The target is Endonuclease-8 from Actinomycetes, possibly one domain of it: MRLDAAIGKLRLAAVPEGHSIHRLAARHAELFAGDKVHAASPQGRFAEGAARLAGTVLEGTEAYGKHLLHHYAGELTLHVHLGLYGKFADGPGEPPPPVGQVRLRLTSDLHWLDLRGPTACELLTPPEVAALRERLGPTRCAPTPTRPGRTPGSPAARRRSRRCCWTSPWWPARG
The starting binder is a nanobody, numbered sequentially along its chain: QVQLVESGGGLVQPGRSLRLSCAASGYDLSNYLMAWYRQAPGKQRELVASIEDEEYIEYADSVKGRFTISRDNGKNTVYLQMNSLKPEDTAVYYCNVPEKNYWGQGTQVTVSS

Co-folded model of the target and the binder:
């Protein structure tokens, strides 16, 4: 039975993104971890970020809830949130000429990866990653107040709640 | 599994028309960008046309005004109407889903006197 085709259509609309993001993180590590990457933004909206990624080595990936993180050498983290319409494609060898709104193209000698339509695609420093985790960390345990930096100097900004009942900085329930 | 099957290629004289079809099965592609690429012998694969919906259609400069891409989501099929064909249009034409990296096996178009 071709359950995957019917499920795939429904899964684009209904499947929890956390499970899907975990598989993407594992796939991207399989394709690129340990390699220097070339990076470009064919649509242009991430050109500065792509320039900063170019020539760096991917050290690892993780899914943090619905968020994908790539950790590169030099304390540089790519943060992607796909939302409902964000999509990755990948393949071996030379990529096809880009088409549509490719936000980020990563390539190595052996593989390529295209990102289209994410709700977030940005580079984060280690403090910014920590701030992201604080904002998102209790998604499975307890709600964390959103926007702790809305008011400069707010108590929430100075003190990240250390605790969700479990947090997974690099291994977000990969199983 | 998604399968893309191109049809409609063939040998035609310059100035004639062909209509290529790409029927998809195994997945509803209504919300996906669809593209036609072509590759002539000894050349790199190039984008010919792409369609997301009626408002987001792209064409290579070399085919603008002669080729029309369209889709019928009820049939899960994308088309390439190729008018005023030239010998330079000779290539294998591939249907592609860029957002999934799915490709058909291609259909040959040969334009020759």
């Amino acid at each position: 039975m071709r359950l995957d085709a019917a499920i795939g259509k429904l899964r684009l609309a209904a499947v929890p993104e956390g499970h899907s993001i975990h598989r993407l993180a594992a796939r991207h590590a399989e394709l690129f971890a340990g390699d220097k990457v070339h990076a470009a933004s064919p649509q242009g909206r991430f050109a500065e970020g792509a320039a900063r990624l170019a020539g760096t080595v991917l050290e690892g990936t993780e899914a943090y809830g619905k968020h994908l993180l790539h950790h590169y050498a030099g304390e540089l983290t790519l943060h992607v949130h796909l939302g409902l319409y964000g999509k990755f494609a990948d393949g071996p060898g030379e990529p096809p000429p880009p088409v549509g709104q490719v936000r980020l193209r990563l390539t190595s000698d052996l593989h390529w990866l295209d990102l289209r339509g994410p709700t977030a695609c940005e580079l984060l420093t280690p403090p910014e990653v920590a701030a992201l985790r604080e904002r998102l960390g209790p998604t499975r345990c307890a709600p964390t107040p959103t926007r702790p930096g809305r008011t400069p100097g707010s108590p929430a900004a100075r003190r990240r709640s250390r605790r969700c009942c479990w947090t997974s900085p690099w291994w977000p329930a990969r199983g | 599994q998604v399968q893309l099957v191109e049809s409609g290629g063939g040998l035609v004289q310059p100035g004639r028309s062909l209509r290529l079809s790409c029927a998809a099965s195994g997945y509803d592609l209504s919300n996906y960008l669809m593209a036609w690429y072509r590759q002539a012998p000894g050349k790199q694969r190039e984008l010919v046309a792409s369609i997301e919906d009626e408002e987001y259609i792209e064409y290579a400069d070399s085919v603008k005004g002669r080729f029309t891409i369209s889709r019928d989501n009820g049939k899960n099929t994308v088309y390439l109407q190729m008018n005023s064909l030239k010998p330079e249009d000779t290539a294998v034409y591939y249907c592609n889903v860029p957002e999934k990296n799915y490709w058909g096996q291609g259909t040959q178009v040969t334009v020759s006197s």
Every gain, loss or absence of change described here is a computed estimate, as are the structures; nothing has been measured.

Take the starting binder as the first parent, and consider Leu33→Phe/Glu99→Asn/Asn101→Met. Leu33, in CDR1, packs against the target's Val99. Glu99, in CDR3, lies against the target's Lys87 and Arg116 and forms a salt bridge with Lys87. Asn101, also in CDR3, uses its side chain to hydrogen-bond to the backbone of the target's Asp90, and it rests on Trp112. Is this triple variant an upgrade? No, it is a large predicted downgrade, and the parent stays. The model finds no placement it trusts, so there are no new contacts to read. Losing the negative charge at 99 may contribute, but three substitutions arrive together and none can be blamed alone.

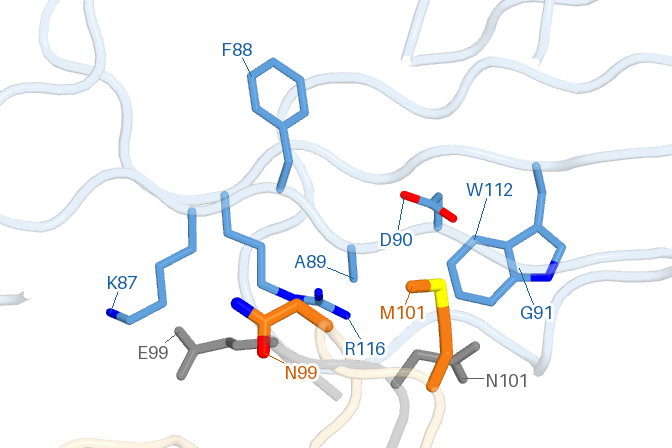
Glu99→Asn and Asn101→Met near the target's Lys87, Asp90, Trp112 and Arg116, with old side chains in gray, new ones in orange and target residues in blue. Throughout, dashed lines are the polar contacts of just the one model drawn; only those that persist from model to model count as bonds in the text.

Now compare the Tyr27→Asn/Tyr32→Phe/Glu58→Leu variant with the same parent. In CDR1, Tyr27 packs on the target's Leu12 and Tyr32 on its Lys87. Glu58, in CDR2, only grazes Val99 and Gly100. Which is predicted to bind the target more tightly? The parent, by a wide margin, so it remains in place. The variant's position on the target can't be modelled with confidence. Asn is smaller and more polar than Tyr, which may weaken the contact at Leu12, though the trial doesn't separate the three substitutions.

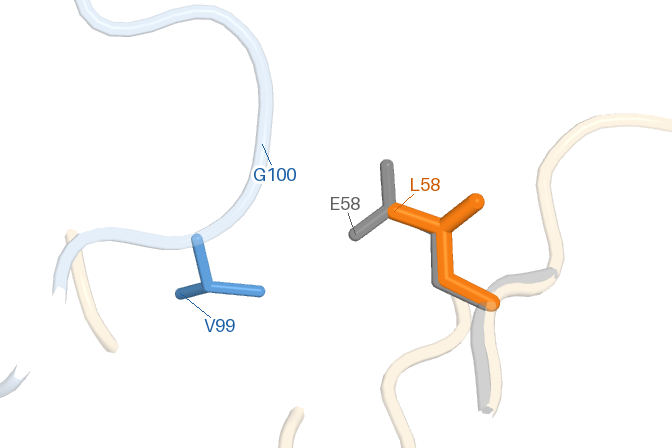
Glu58→Leu, drawn beside the target's Val99 and Gly100.

What about position 33 by itself? The parent's Leu33 packs on the target's Val99. If the binder carried Leu33→Tyr, would it hold the target more firmly? No, far less firmly, according to the prediction, and Leu33 is kept. Again no reliable pose emerges. Tyr is bulkier than Leu and adds a polar hydroxyl, so a plausible inference is that it fits poorly in a place suited to a mid-sized, greasy side chain.

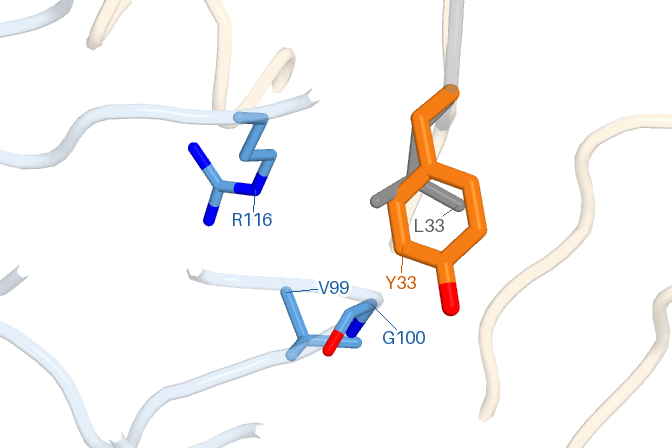
Leu33→Tyr, shown with the target's Val99, Gly100 and Arg116.

Turn to Asn101, whose side chain hydrogen-bonds to the backbone of the target's Asp90 while packing on Trp112. Does Asn101→Leu make the binder bind better? No, predicted binding drops sharply, and the parent is unchanged. The model offers no dependable arrangement for the variant. Leu is close to Asn in size but can't form a side-chain hydrogen bond, so the loss of that bond is the likely reason.

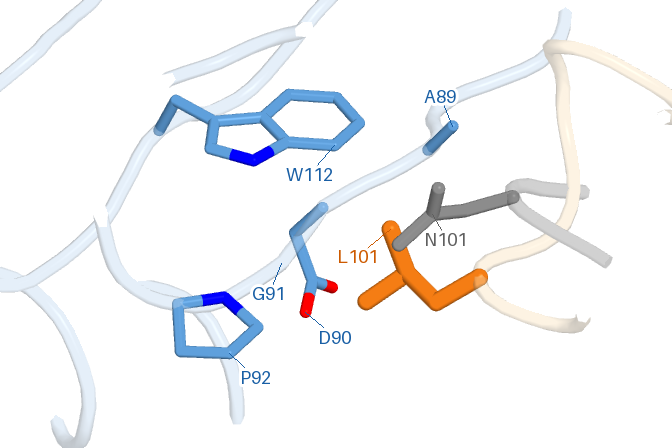
Asn101→Leu, drawn with the target's Asp90 and Trp112 among its neighbors.

Next door but one sits Glu99, packed on the target's Lys87 and Arg116 and salt-bridged to Lys87. Does Glu99→Trp leave the binder binding better or worse than the parent? Much worse, by the computed estimate, so Glu99 stays. No credible pose is available to show where the Trp goes. Trp is large and carries no charge, so it can't replace the salt bridge to a basic residue, which probably matters here.

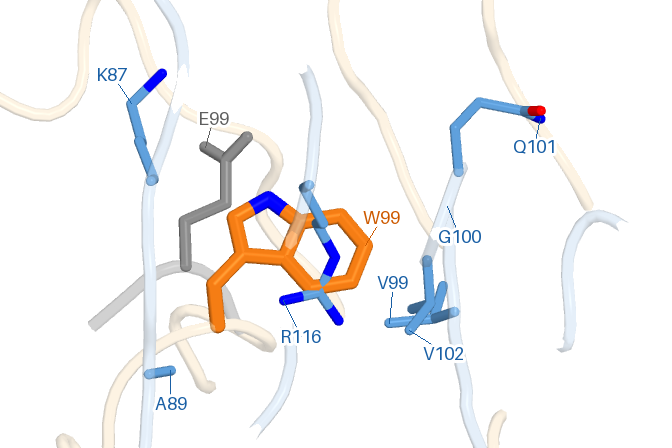
Glu99→Trp, placed among the target's Lys87, Val99 and Arg116.

Some residues touch nothing. Tyr56, in CDR2, has no lasting contact with the target. What happens to binding when the binder carries Tyr56→Gln? It probably improves: the predicted gain is clear, and the variant becomes the new parent, with Gln56 carried forward. Yet Gln56 makes no steady contact either. The whole pose shifts, and the contacts don't say why that should help.

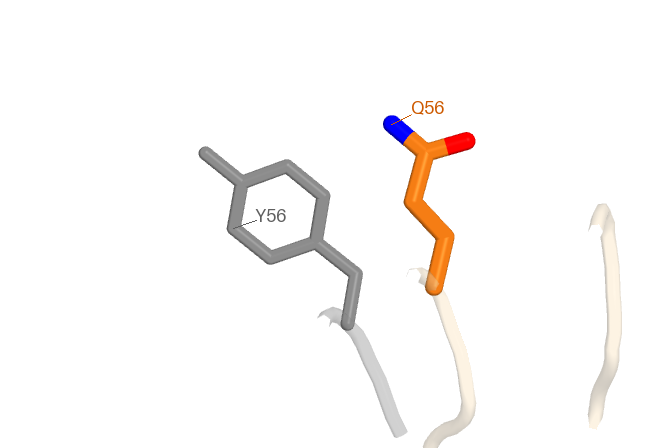
Tyr56→Gln, with no target residue close enough to be drawn.

With Gln56 in the parent, return to Leu33, still packed on the target's Val99. Is Leu33→Ala an upgrade? No, it is a severe downgrade in the prediction, and Leu33 remains. The variant yields no pose worth interpreting. Ala is nonpolar like Leu but much smaller, so it probably gives up packing surface. Set beside the Tyr variant, this suggests that size matters here in both directions.

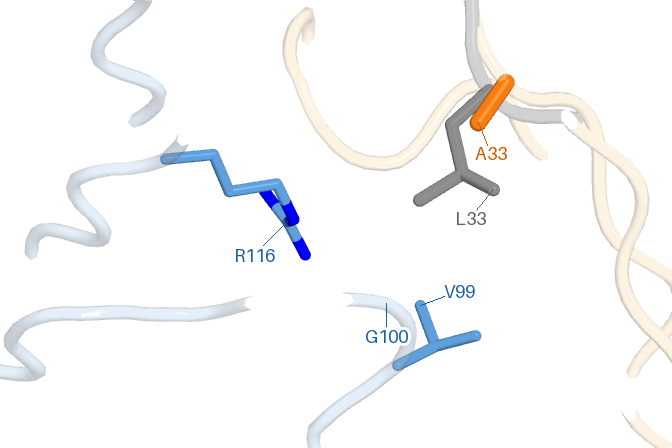
Leu33→Ala, shown with the target's Val99, Gly100 and Arg116.

Ala35, also in CDR1, touches the target's Val99 as well. Compare the Ala35→Leu variant with the parent: which is expected to bind more tightly? The parent, and the difference is large, so Ala35 is retained. The variant's pose is too uncertain to list contacts. Leu is considerably bulkier than Ala, and crowding is a reasonable guess.

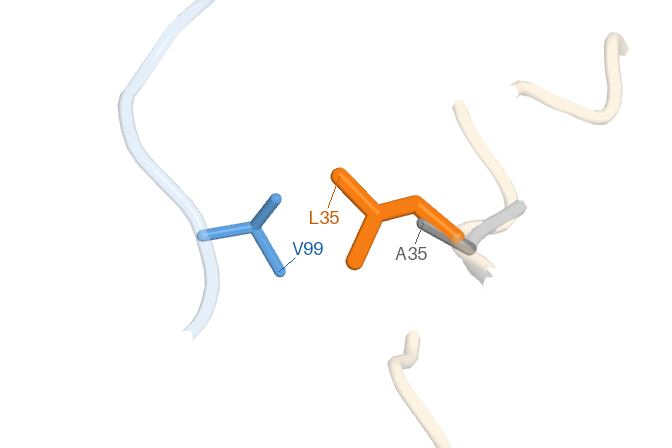
Ala35→Leu beside the target's Val99.

Consider Tyr32→Phe/Leu33→Arg/Ser50→Asn. In the parent, Tyr32 packs on the target's Lys87 and Leu33 on its Val99, while Ser50, in CDR2, makes only slight contact with Val99. Would this variant hold on more firmly? No, the model predicts a much weaker hold, and the parent survives. Where the new side chains settle can't be said. Arg brings a positive charge to a spot where Leu meets a nonpolar residue, which may hurt, but the three substitutions aren't tested apart.

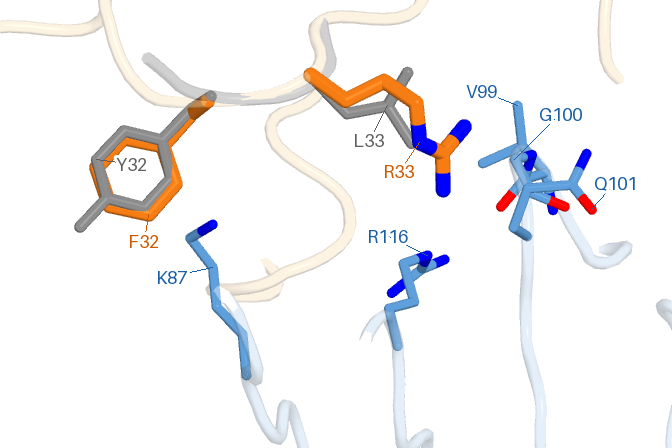
Tyr32→Phe and Leu33→Arg, drawn with the target's Lys87, Val99 and Arg116.

If Leu is too big at position 35, is something small enough? The parent's Ala35 packs on the target's Val99. Does Ala35→Ser make the binder bind better? No, predicted binding falls steeply, and Ala35 stays. The model again can't commit to a pose. Ser is nearly as small as Ala but polar, so size alone doesn't explain both results at this position; a side chain both small and nonpolar may be what suits Val99.

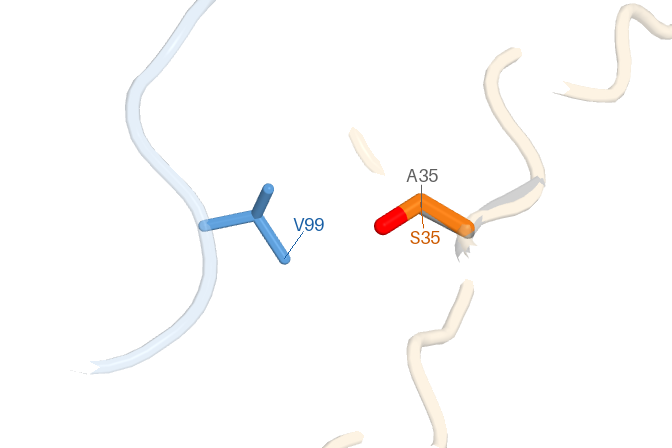
Ala35→Ser beside the target's Val99.

In the current parent, Glu99 packs on the target's Lys87 and keeps its salt bridge there. Does Glu99→Ala leave binding better or worse? Worse, and by a large predicted margin, so Glu99 is kept. No trustworthy contacts can be given for Ala99. Ala removes the charge without adding bulk, which makes the missing salt bridge a likelier explanation than crowding.

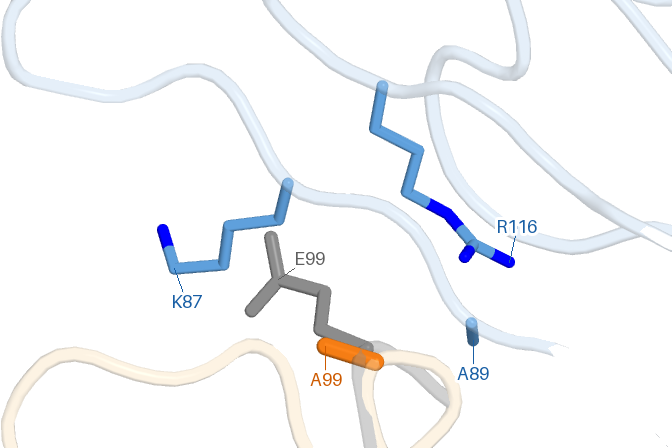
Glu99→Ala, shown with the target's Lys87, Ala89 and Arg116.

What happens when three CDR3 residues change at once, as Pro98→Phe/Glu99→Asn/Asn101→His? The parent's Pro98 packs on the target's Val99, and its backbone hydrogen-bonds to Arg116. Glu99 is salt-bridged to Lys87, and Asn101's side chain bonds to the backbone of Asp90 and packs on Trp112. Binding probably deteriorates badly, and the parent holds. The variant has no settled pose. Losing the charge at 99 fits the earlier results there, but this trial can't apportion the damage.

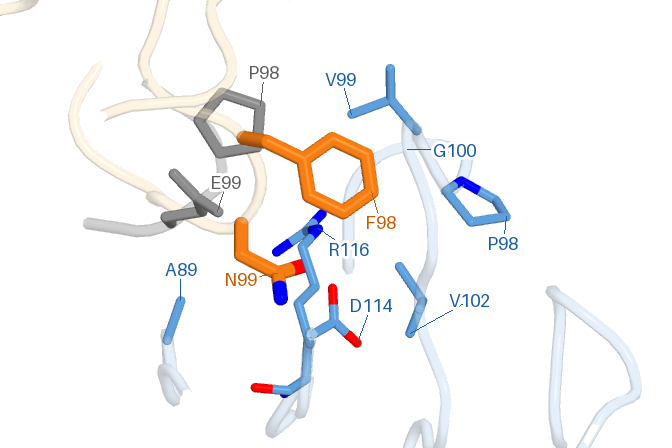
Pro98→Phe and Glu99→Asn, drawn near the target's Val99 and Arg116.

Suppose the charge at 99 is kept and the side chain shortened. Glu99 in the parent packs on and salt-bridges the target's Lys87. Is Glu99→Asp an upgrade? Yes, a clear one in the prediction, and Asp99 joins Gln56 in the new parent. Asp99 still packs on Lys87, but its salt bridge now goes to Arg116. The pose shifts, and the binder's Tyr37 gains packing on Val99. A shorter acid may simply suit this basic patch better.

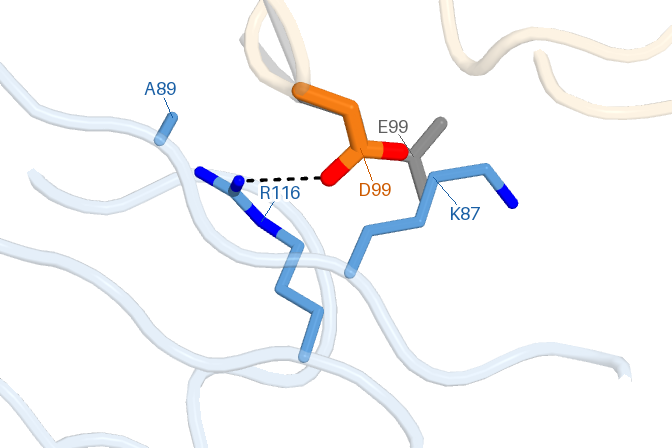
Glu99→Asp, shown with the target's Lys87, Ala89 and Arg116.

Tyr27 has no steady target contact in this new parent. Compare the parent with the Tyr27→Phe variant: which is predicted to bind more tightly? The parent, again by a wide margin, so Tyr27 stays. No firm pose is found for the variant. Phe differs from Tyr only by the missing hydroxyl, and with no target contact to lose, the interface doesn't explain the size of the drop.

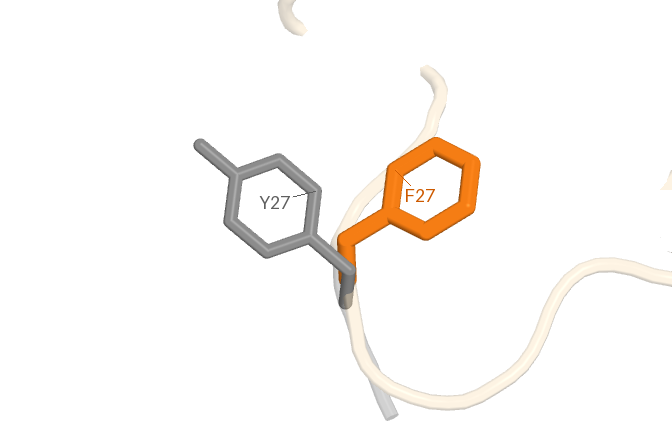
Tyr27→Phe, with no target residue close enough to be drawn.

Now take Gln56→Tyr/Pro98→Glu/Asp99→Ala. The parent's Gln56 touches nothing steadily, Pro98 packs on the target's Val99, and Asp99 packs on Lys87 and salt-bridges Arg116. Would the binder hold more firmly with these changes? No, much less firmly by the model's estimate, and the parent is unchanged. No contacts can be assigned with confidence. The acid moves from 99 to 98, next to a nonpolar partner, which may be costly, though restoring Tyr56 is part of the same package.

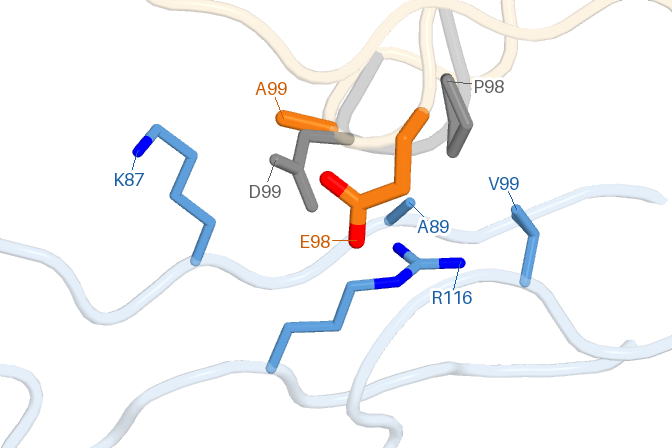
Pro98→Glu and Asp99→Ala, drawn with the target's Lys87, Val99 and Arg116.

Another triple is Asp28→Arg/Tyr32→Leu/Tyr102→Met. Of these three parent residues, only Tyr32 has a steady contact, packing on the target's Lys87. Does the variant bind better? Yes, predicted binding clearly goes up, and all three substitutions are carried into the new parent. None of the new side chains holds a steady target contact, and the one at Lys87 is gone. Elsewhere, the binder's Leu33 gains packing on Arg116. That may help, but the contacts don't show which substitution deserves credit.

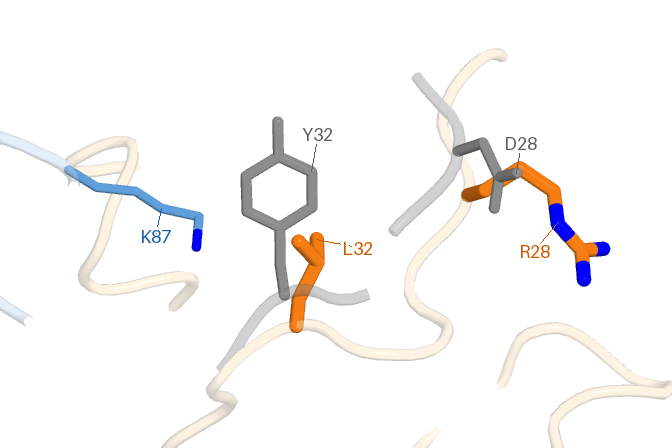
Asp28→Arg and Tyr32→Leu, shown with the target's Lys87.

Finally, Asn101 still hydrogen-bonds through its side chain to the backbone of the target's Asp90 and packs on Trp112. Does Asn101→Gly leave the binder better or worse off than the parent? Far worse, according to the prediction, so Asn101 stays. Here the model does give a pose, but it is shifted, and Gly101 keeps no steady contact. Gly has no side chain to make either interaction, which fits the loss.

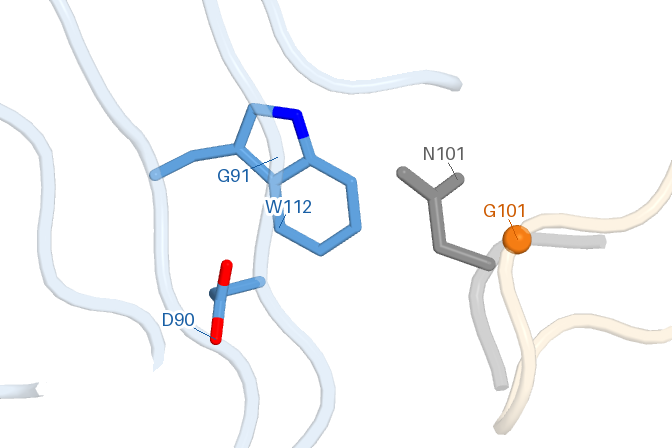
Asn101→Gly, drawn with the target's Asp90, Gly91 and Trp112.

The overall best is therefore the parent that carries Asp28→Arg/Tyr32→Leu/Tyr56→Gln/Glu99→Asp/Tyr102→Met: QVQLVESGGGLVQPGRSLRLSCAASGYRLSNLLMAWYRQAPGKQRELVASIEDEEQIEYADSVKGRFTISRDNGKNTVYLQMNSLKPEDTAVYYCNVPDKNMWGQGTQVTVSS
It is predicted to bind far better than the starting binder, with moderate confidence in its interface.

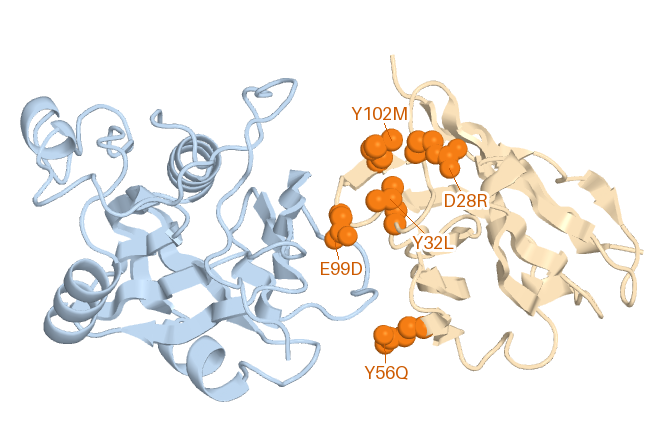
The whole final complex, with the target in pale blue, the binder in pale orange and the side chains that differ from the start as orange spheres.

So what does this target want from a binder? At position 99, the predictions favor a short acid facing the basic Lys87 and Arg116: Asp does better than Glu, and the uncharged Trp and Ala each do badly alone. At 101 they favor Asn, which reaches the backbone of Asp90 and packs on Trp112; Leu and Gly both fail to replace it. At 33 they favor Leu over the larger Tyr and the smaller Ala, and at 35 Ala over bulkier Leu or polar Ser.

Around the target's Pro96, Pro97 and Val99, the final binder relies on Tyr37, Leu47, Pro98 and Trp103. Pro98 was replaced only alongside other residues, and the other three were never varied, so their importance is inferred from contacts alone.

Away from the contacts, the lessons are looser. Gln at 56 is favored over Tyr for no visible reason, and Tyr27 seems worth keeping even without a steady contact. Position 32 can give up its aromatic ring, at least in company with Arg28 and Met102. What the predictions advise against is removing the acid at 99, losing the side chain at 101, or altering the size or polarity of the small nonpolar residue at 35.